# Reading the interface of a minibinder against an NTF2 family protein

The target is a nuclear transport factor 2 family protein from Reichenbachiella sp., and the binder has 74 residues.

Target sequence: MNINEIAEKLAAYCREGNWSGAQEALYAENAVSLEPAGAPNERTEGLEAIKKKGEDFDKMIEKVHSVKISEPLVADRFFTLTTFMEADFIGMGKITMEEVCVYEVADGKIVKEQFFYTPAPQG

Starting binder: SIAERILEELIIRKKKSKHPVLRKVLGLAIFYTAKRNGLDVDPDDIDSDVDFEGNIISFFLIRFAINHVRRQLQ

Folding the sequences together gives this model.
């Protein structure tokens, strides 16, 4: 599967809210997930840990109001997209979130994901 | 300070919560808030259900918890 096909499939999974399906179909077992620098758990190694992170995130969602995923942009072995979500979260009310996602592909699989968004404000 | 007030409220919310994932999120939010601001916290407020080995919580959730408290203190 070439990178253009992987990028289109990932975007399609995300638009359906099916991140777990994307991980099962498109990720390498040794994939790495990166949060912004300075995060408490900045680096997550391995597909099993990435799946658990997603499962715990999903458990916090009470209701999804909106999901919007950009068209992917591909360059070399990387592709990027932006995500937007509005949802009700347990104990936190309604939240909107946006991020830039960058993915690295090797051997027909996603081997790295990296997320970019502003960290919590100081204070 | 505002950081100390946020930290105090996160601790209160963690003590009241029975939701396993929310407790992990709040424990990490307490840890992160204290660390960024050079504040001391009781280890019992952050480590009982929240130890970092093998447990991975999206930084989004940590950020959401802190901002939710910040908004309510304003």
């Amino acid at each position: 599967m070439n990178i253009n096909e992987i990028a289109e499939k990932l975007a399609a999974y995300c638009r359906e809210g099916n991140w777990s399906g994307a991980q099962e179909a498109l990720y390498a077992e040794n994939a790495v997930s990166l949060e912004p620098a300075g995060a408490p758990n900045e680096r997550t190694e391995g597909l099993e840990a990435i799946k658990k992170k997603g499962e715990d995130f999903d458990k916090m969602i009470e209701k999804v109001h909106s999901v919007k995923i950009s068209e992917p942009l591909v360059a070399d072995r990387f592709f990027t997209l932006t995500t937007f979500m509005e949802a009700d979260f347990i104990g936190m009310g309604k939240i909107t979130m946006e991020e830039v996602c960058v993915y690295e592909v090797a051997d027909g699989k996603i081997v790295k994901e990296q997320f970019f968004y502003t960290p919590a404000p100081q204070g | 300070s505002i950081a100390e007030r946020i930290l105090e409220e996160l601790i209160i919310r963690k003590k009241k919560s029975k939701h396993p994932v929310l407790r992990k999120v709040l424990g990490l939010a307490i840890f992160y808030t204290a660390k960024r601001n050079g504040l001391d916290v009781d280890p019992d407020d952050i480590d009982s259900d929240v130890d970092f080995e093998g447990n991975i919580i999206s930084f989004f959730l940590i950020r959401f918890a802190i901002n939710h408290v910040r908004r309510q203190l304003q």

Nothing here was measured in a lab: both the structures and the effect of each change are computer predictions.

The binder sits mainly on its third helix. Its Phe60, Leu61 and Phe64 cover a largely hydrophobic target surface that includes Phe57, Met60, Phe89, Met92, Ile95, Met97 and Tyr117. Binder Phe59 meets the target loop around Pro40, while binder Arg36, Arg63 and Arg70 hydrogen-bond to the target's C-terminal tail. Each round modifies the current lead, initially this design.

## Round 1: S58P

The S58P variant is expected to bind less strongly. Proline, just before helix 3, keeps serine's contact with target Phe57 and adds Lys53, but binder Phe59 and Arg70 each lose a contact with the tail. The rigid ring may alter how the helix sits.

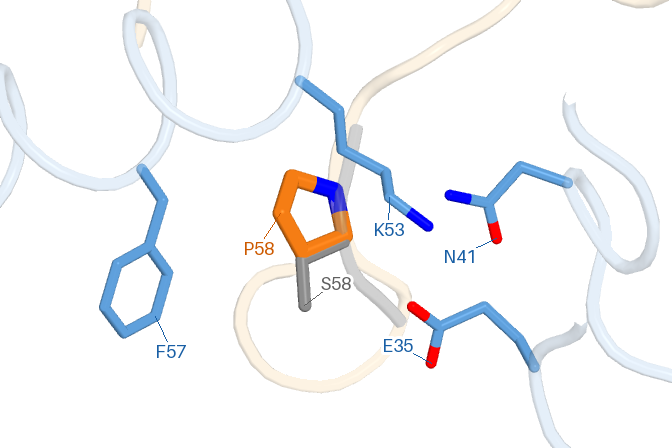
S58P near target Glu35, Asn41, Lys53 and Phe57, with the old side chain gray, the new one orange and target residues blue. Throughout, dashed lines are the polar contacts of just the one model drawn; only those that persist from model to model count as bonds in the text.

## Round 2: I62F and R63M

Next to the current lead, this variant is predicted to bind far worse. In the lead, Ile62 rests on target Pro40 and Arg63 hydrogen-bonds to target Thr118's backbone. The variant cannot be placed reliably, so contacts can't tell us which change matters.

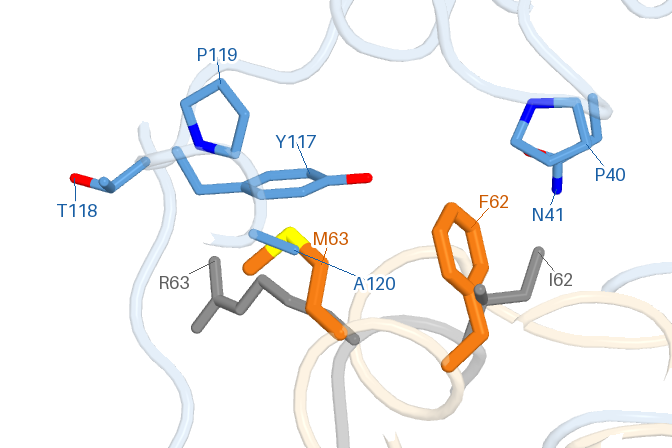
I62F and R63M near target Pro40, Asn41 and Tyr117 through Ala120.

## Round 3: F59D

For F59D, predicted affinity stays level. Aspartate gives up packing on target Tyr117 and Pro119 and sits near the like-charged Glu35, but hydrogen-bonds to the backbone of Asn41 and Glu42. Polar bonds to this loop apparently can stand in for the ring. The lead is unchanged.

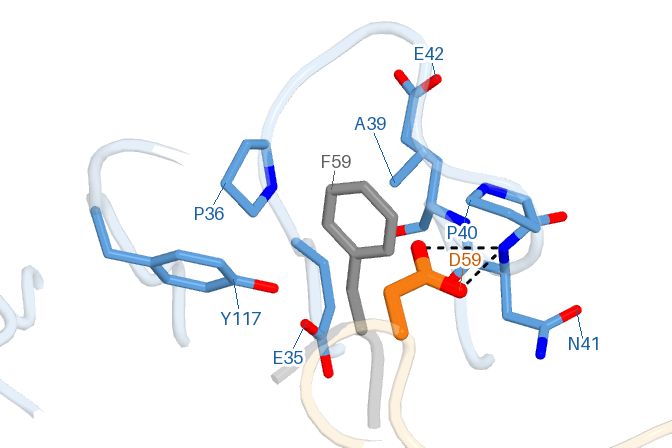
F59D near target Glu35, Pro40, Asn41, Glu42 and Tyr117.

## Round 4: L61M

The L61M variant likely binds less strongly, going by the prediction. Methionine keeps target Phe57 and Met60 but misses Phe89, and binder Phe64 loses target Met92. Branched leucine seems to fill this hydrophobic spot better.

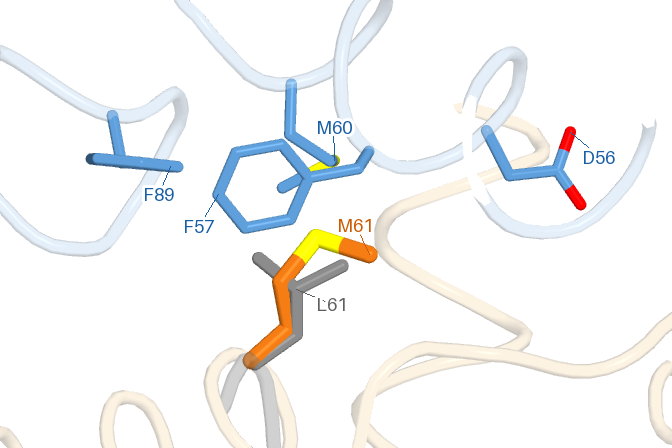
L61M near target Asp56, Phe57, Met60 and Phe89.

## Round 5: R36H and L61P

Compared with the lead, this pair is modelled as binding far worse, with no dependable pose. It replaces both the arginine that bonds to target Ala120 and the buried leucine. Proline could distort helix 3, though the two changes can't be separated.

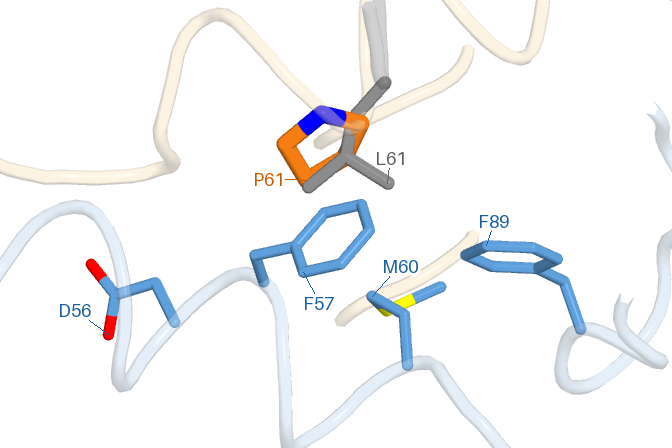
L61P near target Asp56, Phe57, Met60 and Phe89.

## Round 6: N67E

With N67E, predicted affinity rises. Asparagine only grazes target Pro121, whereas glutamate packs against it. No salt bridge to the target appears, so the extra length may be what helps. This becomes the current lead.

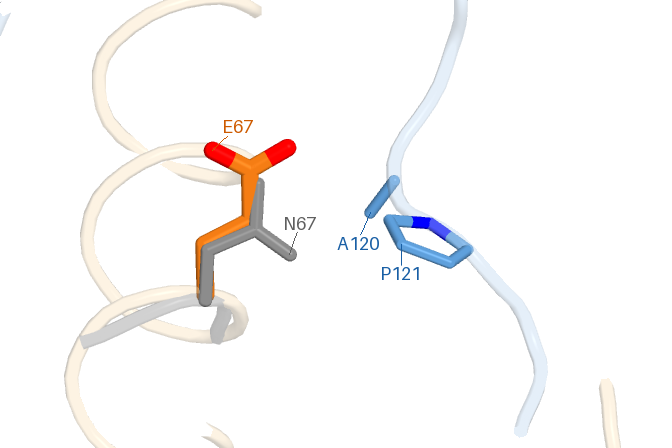
N67E near target Ala120 and Pro121.

## Round 7: I57V

The I57V variant is expected to bind about as strongly. This loop residue loses its backbone hydrogen bond to target Asn41 and its packing on Asp56. Binder Lys24 forms a salt bridge with that aspartate, perhaps compensating. The lead keeps Ile57.

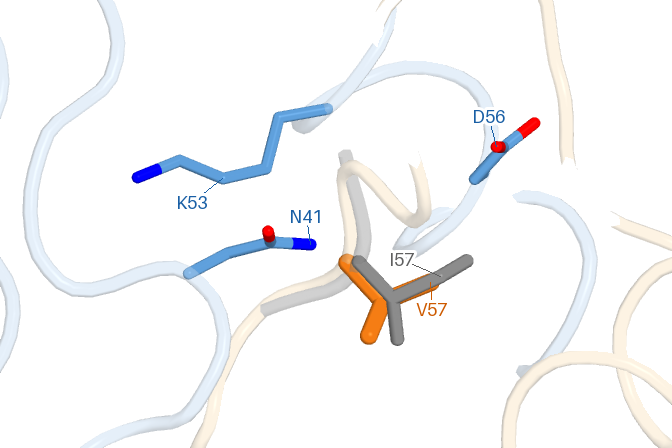
I57V near target Asn41, Lys53 and Asp56.

## Round 8: L22Y and F60I

Next to the lead, this variant is predicted to bind better. Leu22, in helix 2, reaches only target Met60. Tyrosine adds Ile90, Gly91 and Met92, plus a hydrogen bond to Gly91's backbone. Ile60 retains phenylalanine's contacts with target Met97, Glu99 and Tyr117. The contacts point toward tyrosine, but neither change is tested alone. Both carry forward.

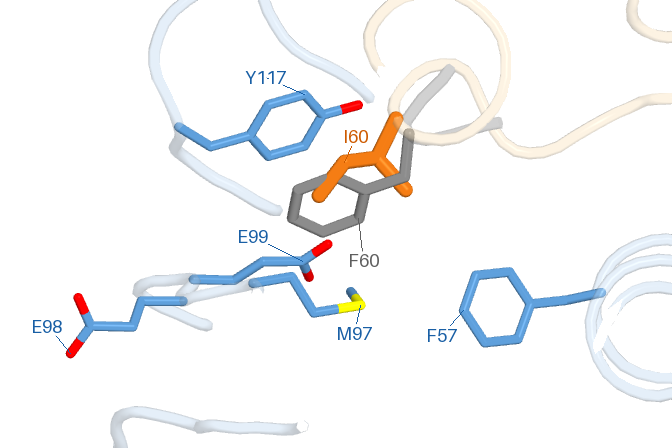
F60I near target Phe57, Met97, Glu98, Glu99 and Tyr117.

## Round 9: F52G

For F52G, computed affinity holds steady. The loop phenylalanine merely brushes target Pro40, so little seems lost when glycine makes no lasting contact. The lead stays.

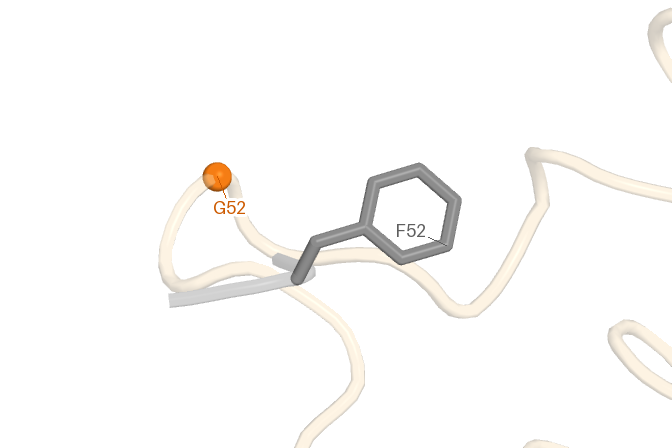
F52G, with the old binder laid onto the new pose and no target residue close enough to draw.

## Round 10: G54K and R63L

This variant is expected to bind as strongly as the lead, and isn't kept. Neither glycine nor lysine at 54 holds a target contact. Leu63 loses the hydrogen bond to target Thr118 but packs on Tyr117 and Pro119, suggesting that bond is dispensable here.

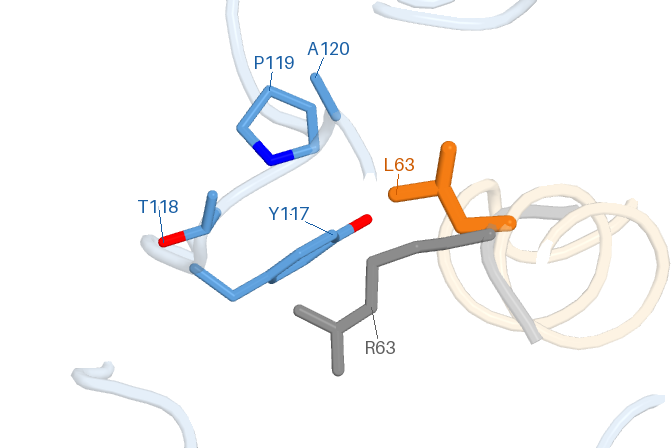
R63L near target Tyr117 through Ala120.

## Round 11: Y22S

Against the lead, Y22S is predicted to bind worse. Serine touches only target Met60, losing the packing on Ile90 through Met92 and the bond to Gly91. A hydroxyl evidently isn't enough without the ring's reach.

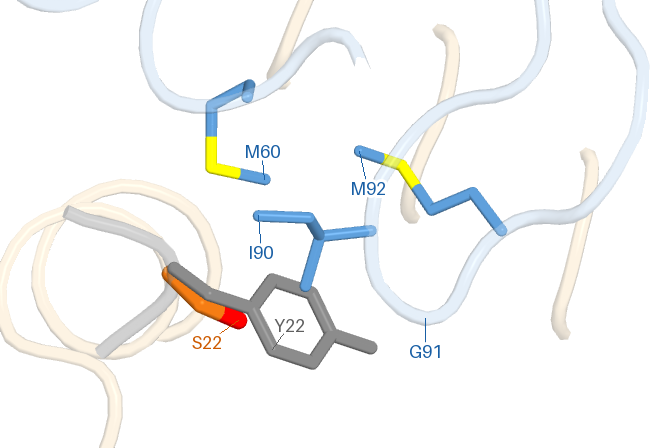
Y22S near target Met60, Ile90, Gly91 and Met92.

## Round 12: I56R and F64I

For this pair, modelled affinity stays level. Position 56 shifts from target Lys53 to Lys52. Ile64 keeps target Met92 and Ile95 but loses Phe89 and Met97, while binder Ile60 picks up target Phe57. A smaller hydrophobe at 64 looks tolerable, but the lead stands.

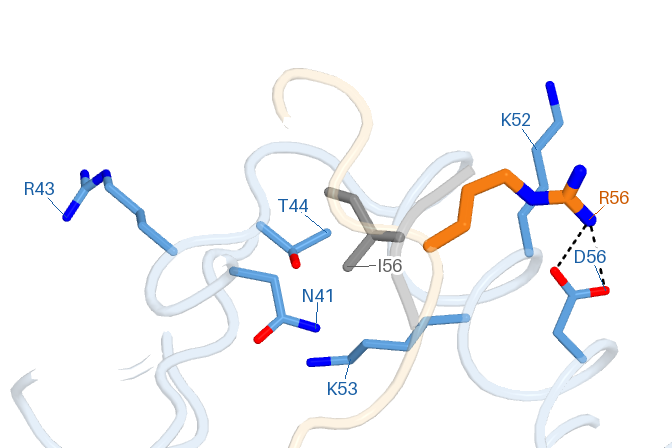
I56R near target Asn41, Lys52, Lys53 and Asp56.

## Round 13: G54W and I56L

This variant is expected to bind about equally, so the lead holds. Trp54 gains a hydrogen bond to target Asn41, though through its backbone. Leu56 trades target Lys53 for Ala49 and Lys52. Losses elsewhere, including binder Glu67's contact with target Pro121, may offset the gains.

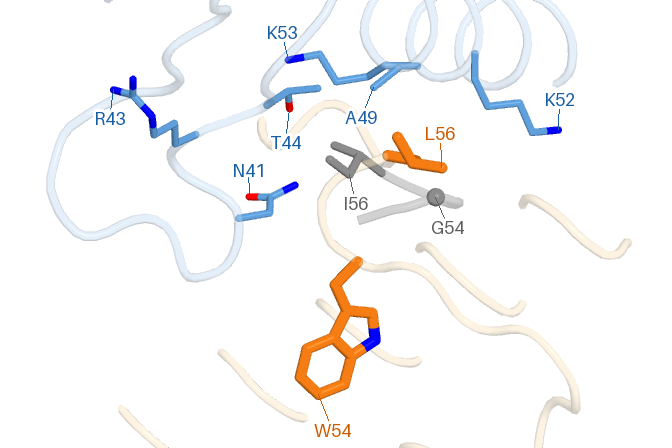
G54W and I56L near target Asn41, Ala49, Lys52 and Lys53.

## Round 14: I56H, F59Q and R70Y

Next to the lead, this trio is predicted to bind better. His56 keeps target Lys53 and adds Ala49 and Lys52. Where Phe59 only packs, Gln59 hydrogen-bonds to target Tyr117 and the backbone of Pro36, Ala39 and Pro40, and its own backbone bonds to Glu35. Tyr70 stays on target Pro121 without arginine's hydrogen bonds.

A neutral amide plausibly suits a loop with exposed backbone beside a glutamate, but credit belongs to the set. All three enter the lead.

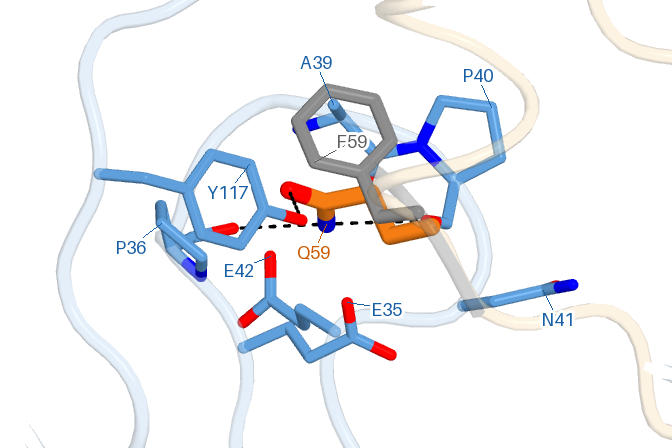
F59Q near target Glu35, Pro36, Ala39, Pro40 and Tyr117.

## Round 15: V21L, H56I and I57E

Here predicted affinity falls. Leu21 keeps valine's contacts, but Ile56 loses target Ala49 and Lys53, and Glu57 puts a negative charge beside target Asp56. Repulsion and reduced packing could both contribute.

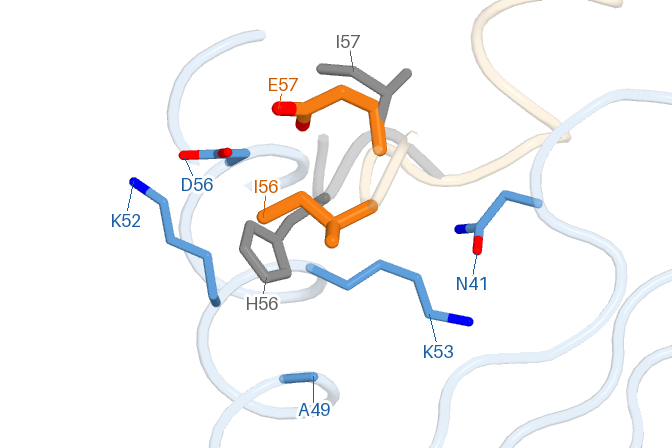
H56I and I57E near target Asn41, Ala49, Lys52, Lys53 and Asp56.

## Round 16: R36N, I62A and F64H

This variant is expected to bind far less strongly, and its pose shifts. Asn36 bonds farther along the target's tail, and Ala62 loses target Pro40. His64 keeps target Ile95 and bonds to Thr96's backbone, but abandons Phe89, Met92 and Met97. A polar ring may suit that greasy patch poorly, although it isn't tested alone.

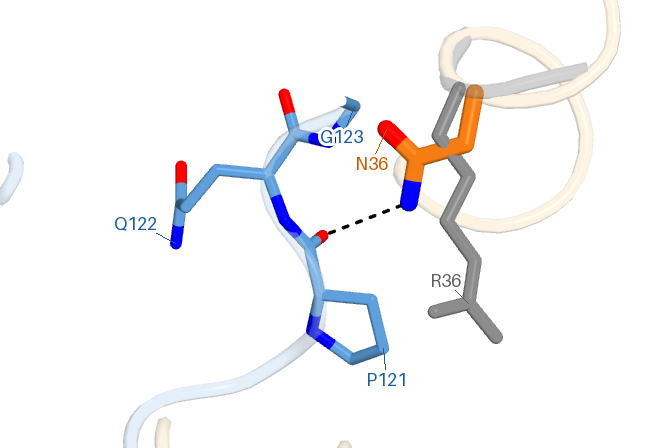
R36N near target Pro121, Gln122 and Gly123, with the old binder laid onto the new pose.

## Round 17: I60K

Compared with the lead, I60K is modelled as binding equally well. Lysine keeps the backbone bonds and the packing on target Phe57, Met97 and Tyr117, and forms salt bridges with Glu35 and Glu99. These may only repay the cost of burying a charge. Ile60 stays.

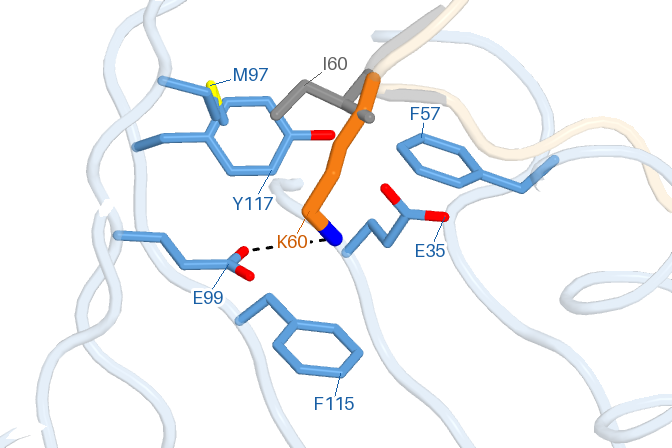
I60K near target Glu35, Phe57, Met97, Glu99 and Tyr117.

## Round 18: V21P and R63D

For this pair, computed affinity drops. Pro21 keeps target Lys59 but loses Asp56 and Met60. Asp63 bonds to target Ala120's backbone and loses Thr118 and Tyr117, while binder Gln59 sheds two hydrogen bonds. Either change could be responsible.

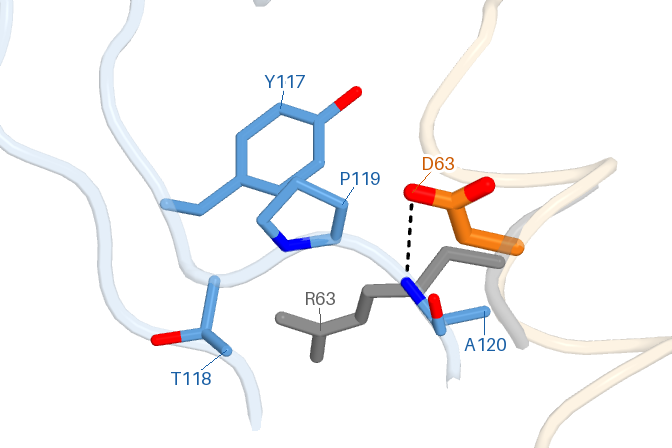
R63D near target Tyr117 through Ala120.

## Round 19: R36Q, Q59Y and R63L

This variant is expected to bind less strongly. Gln36 lets go of the target's tail, Tyr59 swaps glutamine's hydrogen bonds for packing, and Leu63 loses target Thr118. Since R63L is tolerated in round 10, the other two are likelier causes, though the lead has changed since then.

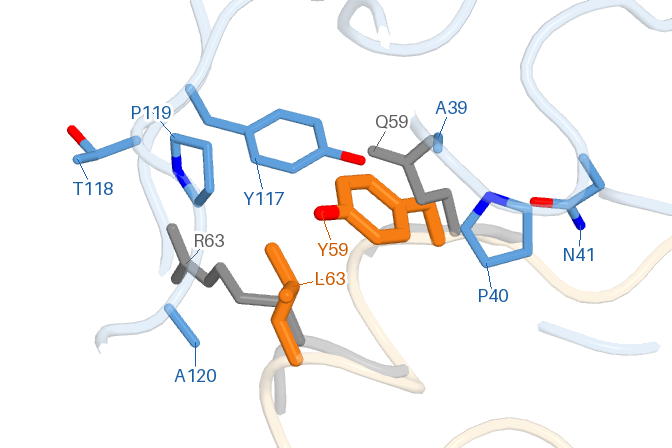
Q59Y and R63L near target Ala39, Pro40, Asn41 and Tyr117 through Ala120.

## What this target wants

The best design is round 14's, carrying L22Y, I56H, F59Q, F60I, N67E and R70Y. It is predicted to bind far better than the start, with a confidently modelled interface.

Final binder: SIAERILEELIIRKKKSKHPVYRKVLGLAIFYTAKRNGLDVDPDDIDSDVDFEGNHISQILIRFAIEHVYRQLQ

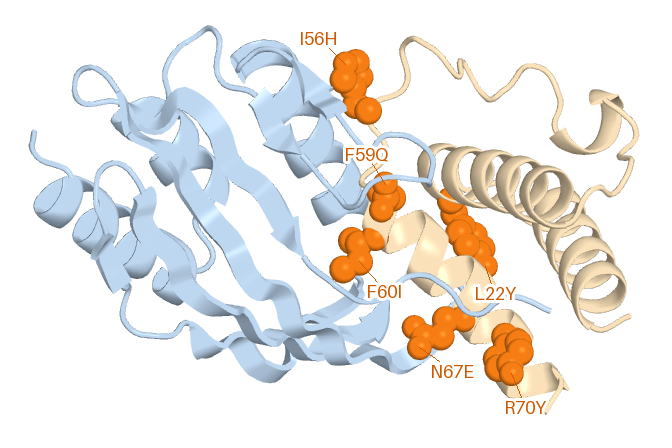
The final complex, with the target pale blue, the binder pale orange and side chains that differ from the start as orange spheres.

The predictions favor a hydrophobic core on binder helix 3: leucine at 61 against target Phe57, Met60 and Phe89, and a nonpolar residue at 64 against Met92 and Ile95. Position 60 accepts phenylalanine, isoleucine or lysine, all of which can pack on target Met97 and Tyr117.

Around that core, they favor tyrosine at 22 to reach target Gly91 and glutamate at 67 against target Pro121. Glutamine at 59, bonding to the target's Pro36 to Pro40 loop, is supported together with His56 and Tyr70. Binder positions 52 and 54 appear permissive.

Avoid proline at 58, methionine at 61 and serine at 22. Combined changes also argue, less directly, against proline at 21 or 61, an acid at 57 or 63, histidine at 64, and replacing Ile62 or the Arg36 that holds the target's tail.